Target, the DNA-binding domain-containing protein of the bacterial LexA repressor type: MNLSAAQNDALKWLRERGGDGCFDNNGIVLAGGETAPIMRATWNALRDLGLIEFYNPRPDRKGRGRIRIAQSQAAGV

Starting antibody Fv, numbered sequentially along each chain: VH: EVQLVESGGGLVQPGGSLRLSCAASGFTISYGNMHWVRKAPGKGLEWVARIFISEGKTRYADSVKGRFTISADTSKNTAYLQMNSLRAEDTAVYYCSRFQWENNEQVTYWGQGTLVTVSS VL: DIQMTQSPSSLSASVGDRVTITCRASQDVDDEVAWYQEKPGKAPKLLIYSADNLKSGVPSRFSGSRSGTDFTLTISSLQPEDFATYYCQQHFDKVFTFGQGTKVEIK

The heavy chain meets a target helix carrying E16 and R17, the turn at G18 and the G32–E34 loop. Acidic light-chain residues face target R58, R61 and R66. All structures and outcomes here come from computer prediction, with nothing measured in the lab. Each mutant is compared with the template, the best design so far.

What does heavy-chain N104Q do? Prediction: it is neutral. The longer amide hydrogen-bonds to and rests against target Q71, replacing a hydrogen bond made by the binder's backbone. The template stays.

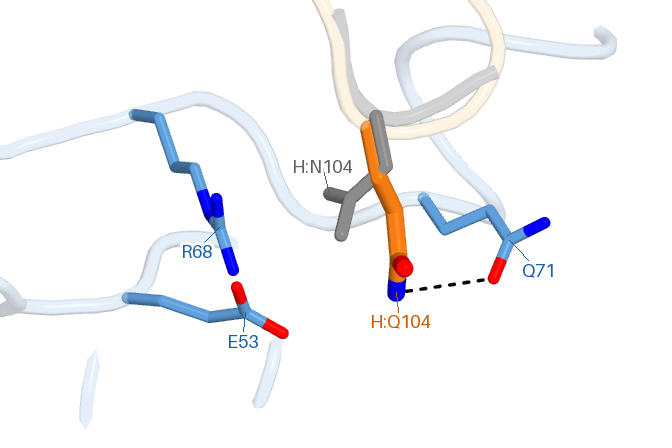
Heavy-chain N104Q near target R68 and Q71, with the old side chain gray, the new one orange and target residues blue. Throughout, dashed lines are the polar contacts of just the one model drawn; the discussion ignores those that don't recur across predictions.

How about heavy-chain Y31R with light-chain F92Y+F96L? Prediction: the mutant ranks worse. R31 only grazes target R15, where tyrosine packed, and L96 loses the contact with target G32. Y92 still covers target L30, so the lost packing is the likelier cost.

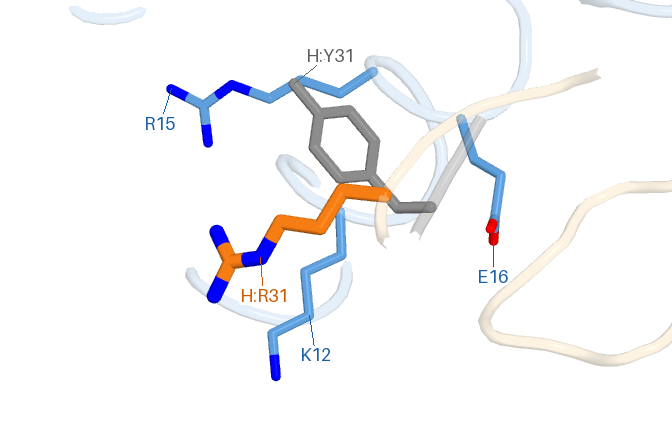
Heavy-chain Y31R beside target K12, R15 and E16.

What happens with heavy-chain I53L+K57I+F99D+W101F? Prediction: the modelled interface deteriorates sharply. No reliable pose emerges. The swaps remove K57's salt bridge to target E34 and alter both aromatics around target G18, but blame cannot be assigned.

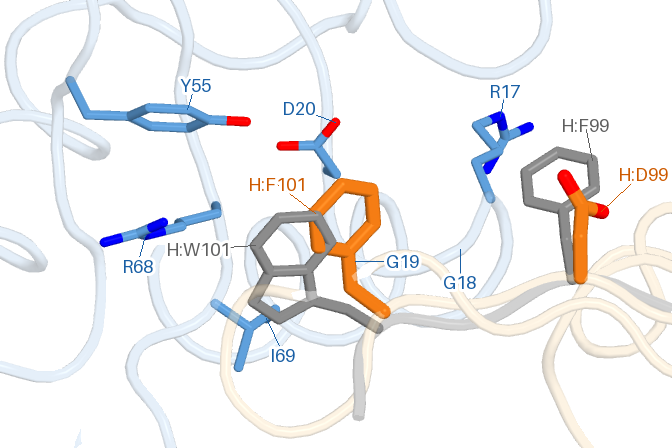
Heavy-chain W101F+F99D overlaid on the template's pose, near target G18, D20 and Y55.

And heavy-chain Y31F+F52Q+E55Q with light-chain D31Y? Prediction: it underperforms in silico. The pose moves. Q52 offers a hydrogen bond to the target E16 backbone in place of phenylalanine's broad packing, Q55 gives up the salt bridge to target R17, and F31 makes only slight contact. Light-chain Y31 leaves target R66 for R58 and D60.

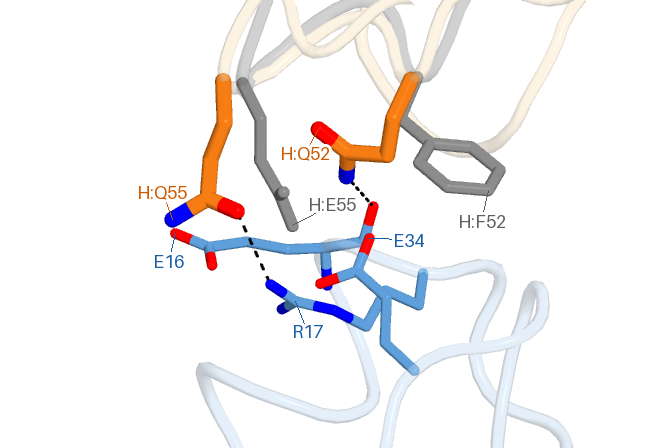
Heavy-chain F52Q+E55Q near target E16, R17 and E34, with the old binder overlaid on the new pose.

What does one added methyl, heavy-chain G32A, do? Prediction: it is strongly deleterious. The glycine's backbone hydrogen-bonds to target E16, and the mutant cannot be placed with confidence. Alanine may crowd this approach or disfavor a backbone shape that glycine allows.

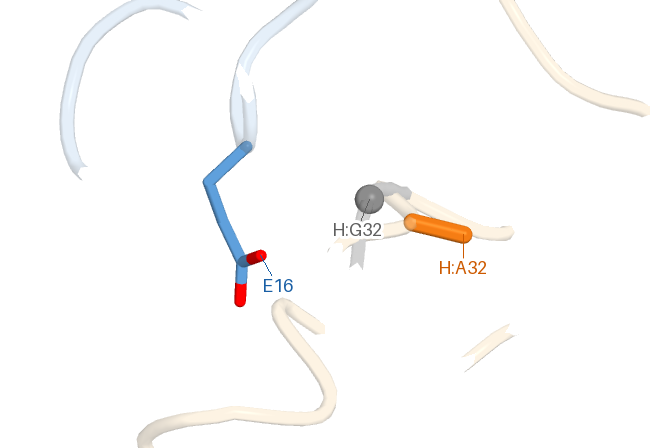
Heavy-chain G32A overlaid on the template's pose beside target E16.

How does heavy-chain F52M+K57M fare with light-chain D30T+S50R? Prediction: it ranks worse. M52 keeps only target R17 from the ring's packing partners. M57 cannot form a salt bridge to target E34, nor T30 to target R58 and R61. R50 pairs with target D20 but sits near the like-charged target R66.

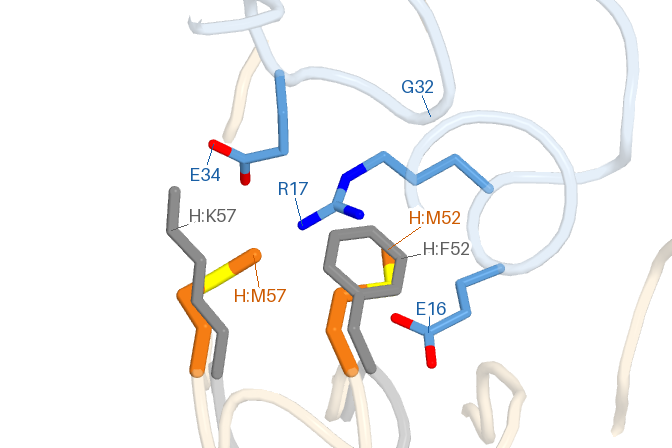
Heavy-chain F52M+K57M near target R17, G32 and E34.

What about heavy-chain N33R+S54H with light-chain D31E+F92I? Prediction: it ranks far worse. H54 loses serine's side-chain hydrogen bond to target E16, and E31 switches from target R66 to R58 and R61. Yet R33 adds a bond to the target R17 backbone and I92 still touches target L30, so the contacts do not explain so large a drop.

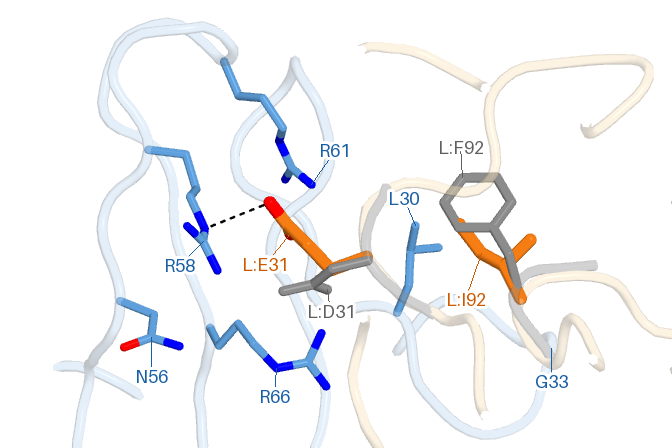
Light-chain D31E+F92I near target L30, R58, R61 and R66.

And heavy-chain E55Q+R59Y with light-chain S50W? Prediction: it strongly destabilizes the complex. There is no dependable pose to inspect. Q55 lacks the charge that paired with target R17, and tryptophan may be too bulky where serine met target R66. R59 had no stable target contact.

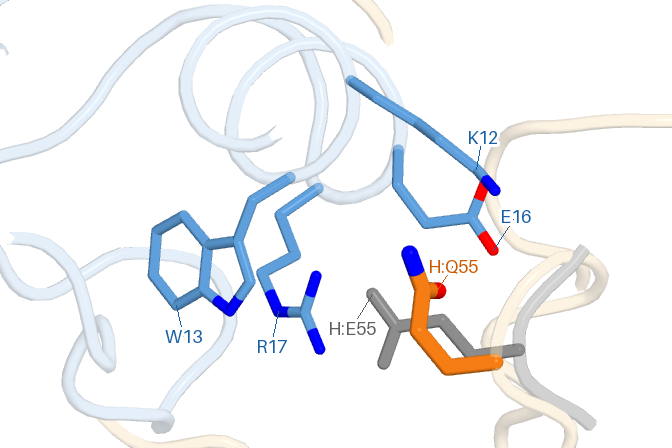
Heavy-chain E55Q overlaid on the template's pose near target E16 and R17.

What comes of heavy-chain W101S+N103F with light-chain D31I+S50G? Prediction: it ranks about the same. S101 gives up tryptophan's packing on target G19, D20, Y55 and R68, while F103 and G50 make no lasting contact. I31 packs on target P57 and R66, and light-chain D30 takes over the salt bridge to the latter. The contacts do not show why losing the large ring is tolerated.

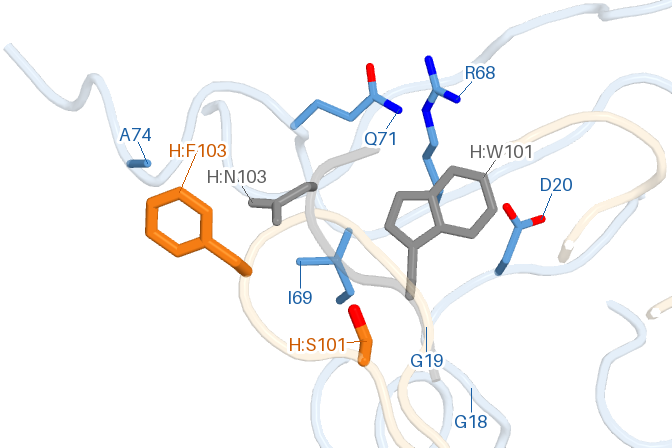
Heavy-chain W101S+N103F near target G18, G19, R68 and Q71.

What does one added hydroxyl, heavy-chain F52Y, do? Prediction: the modelled interface improves. The ring still packs against target R17 and E34 and now hydrogen-bonds to the target G32 backbone. That anchor plausibly explains the gain, even though heavy-chain G32 and N33 lose bonds to target E16. This mutant becomes the template.

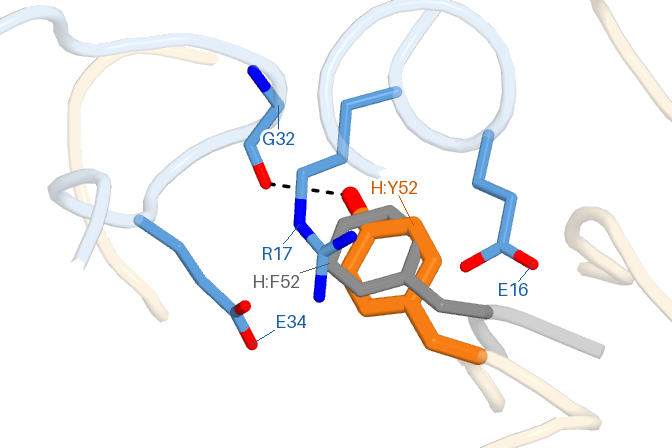
Heavy-chain F52Y among target E16, R17, G32 and E34.

How about heavy-chain Y31I+S54D+Q106R with light-chain D93S? Prediction: it outperforms the template in silico. I31 packs on target K12 and E16, where tyrosine had only a glancing contact. D54 forms a salt bridge to target K12, despite lying near the like-charged E16, and several backbone bonds to target E16 return. R106 and S93 make little or no contact. No swap is isolated, and all four carry forward.

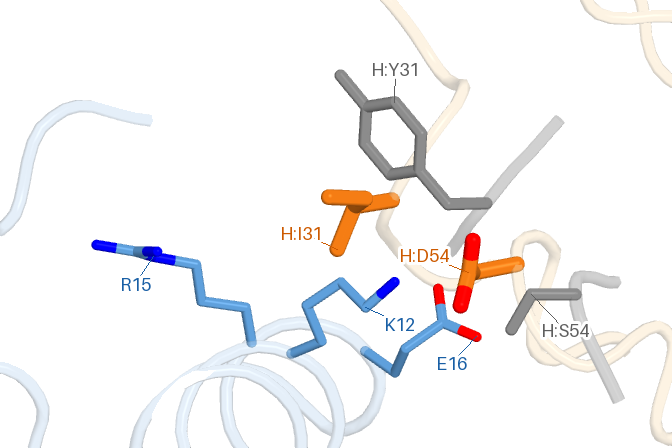
Heavy-chain S54D+Y31I beside target K12, R15 and E16.

What happens with heavy-chain Y52Q+N104Y and light-chain S93Y? Prediction: it is strongly deleterious. No convincing pose is found. Q52 removes the ring spanning target R17 and the G32–E34 loop, a likely cost, though new bulk near target Q71 or G33 could also matter.

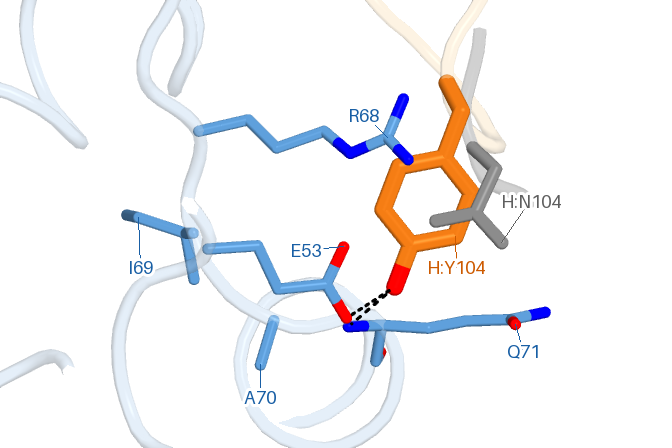
Heavy-chain N104Y near target R68, I69 and Q71.

And heavy-chain D54A+N103W with light-chain S50T? Prediction: the ranking is essentially unchanged. A54 loses the salt bridge to target K12 but keeps its backbone bond to target E16, suggesting that the bridge is dispensable. W103 and T50 merely brush the target.

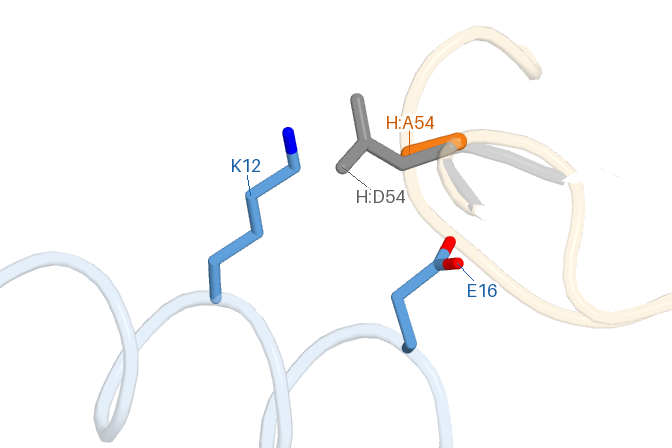
Heavy-chain D54A beside target K12 and E16.

How does heavy-chain F99Q+N104E fare with light-chain F96I? Prediction: it is neutral. Q99 and I96 shed aromatic packing on target R17, G18 and G32, and heavy-chain Y52 loses its hold on the G32–E34 loop. A new salt bridge from E104 to target R68 may help compensate, despite target E53 nearby.

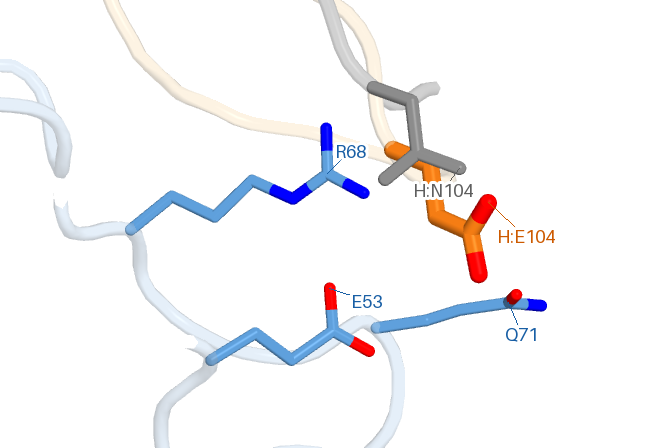
Heavy-chain N104E near target E53, R68 and Q71.

What about heavy-chain I31R+F99I with light-chain S50T+N53D? Prediction: the modelled interface deteriorates. The binder shifts, R31 keeps target K12 but loses E16, and I99 hardly reaches target G18. T50 remains peripheral, while D53 brings negative charge near target D20, a possible repulsion.

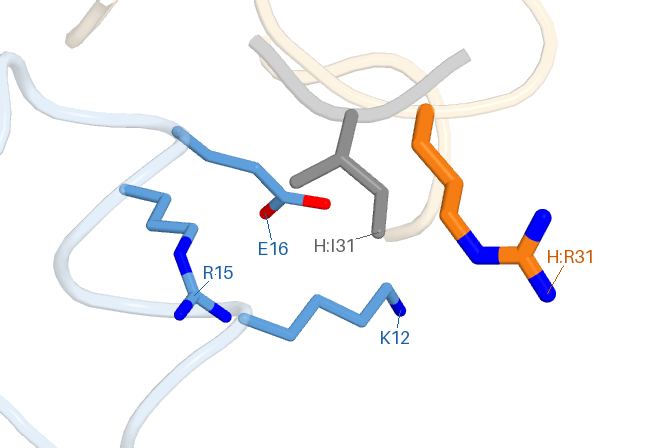
Heavy-chain I31R beside target K12, R15 and E16.

What comes of heavy-chain R50A+F99H+W101Q? Prediction: it ranks level with the template. A50 loses the salt bridge to target E34, but heavy-chain R59 steps in. H99 only skims target G18. Q101 keeps the backbone bond to that glycine and adds one to the target I69 backbone, perhaps offsetting the missing ring.

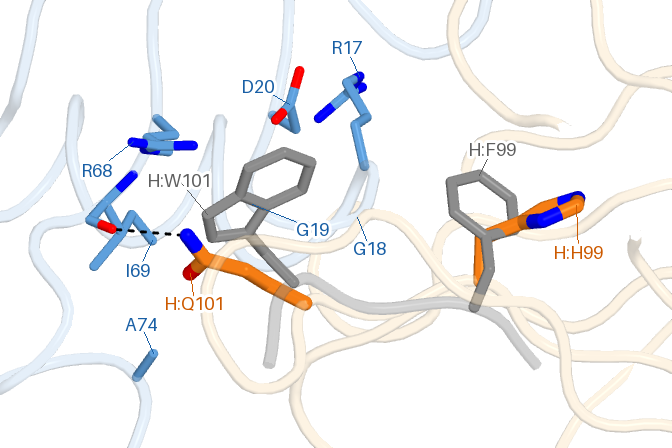
Heavy-chain W101Q+F99H near target G18, G19 and I69.

And heavy-chain D54S with light-chain D31Y+F92Y? Prediction: it ranks better. S54 gives up target K12 and restores a side-chain hydrogen bond to target E16, removing a like-charge pairing. Light-chain Y31 trades the salt bridge to target R66 for packing on R58 and D60 and a hydrogen bond to D60. Y92 stays on target L30. Both tyrosines also appeared in mutants that ranked worse, so their value may depend on context. All three swaps are kept.

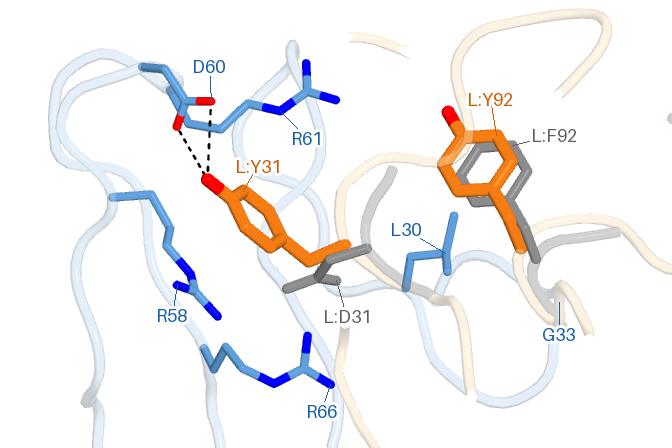
Light-chain D31Y+F92Y near target L30, R58, D60 and R66.

This mutant is the best overall, ranking far better than the start with a confidently modelled interface. It carries heavy-chain Y31I+F52Y+Q106R and light-chain D31Y+F92Y+D93S.

Final design: VH: EVQLVESGGGLVQPGGSLRLSCAASGFTISIGNMHWVRKAPGKGLEWVARIYISEGKTRYADSVKGRFTISADTSKNTAYLQMNSLRAEDTAVYYCSRFQWENNERVTYWGQGTLVTVSS VL: DIQMTQSPSSLSASVGDRVTITCRASQDVDYEVAWYQEKPGKAPKLLIYSADNLKSGVPSRFSGSRSGTDFTLTISSLQPEDFATYYCQQHYSKVFTFGQGTKVEIK

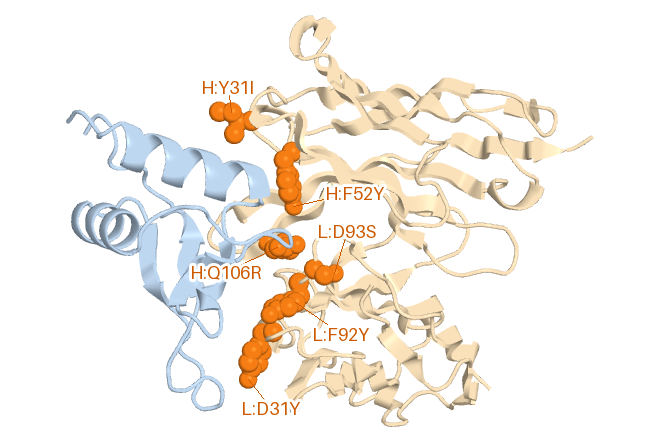
The final complex, with the target pale blue, the binder pale orange and side chains that differ from the start as orange spheres.

The predictions favor a close fit around target E16. On the heavy chain, that means glycine at 32, backbone hydrogen bonds from 53 and 54, and a small side chain at 54. Position 52 does best with tyrosine, which packs on target R17 and E34 and bonds to the target G32 backbone. These preferences are clearest at 32 and 52, where single swaps test them.

Evidence from combined swaps supports heavy-chain I31 against the helix, E55 opposite target R17 and K57 opposite target E34. The best light chain presents acids at 28, 30 and 32 to target R61 and R66, with tyrosines at 31 and 92 covering target R58, D60 and L30. Heavy-chain 99, 101, 103 and 104 tolerate considerable change in some combinations.

The predictions argue against alanine at heavy-chain 32. More tentatively, they disfavor losing the ring at heavy-chain 52, placing arginine at heavy-chain 31, removing the charge at heavy-chain 55 or 57, and putting a bulky residue at light-chain 50.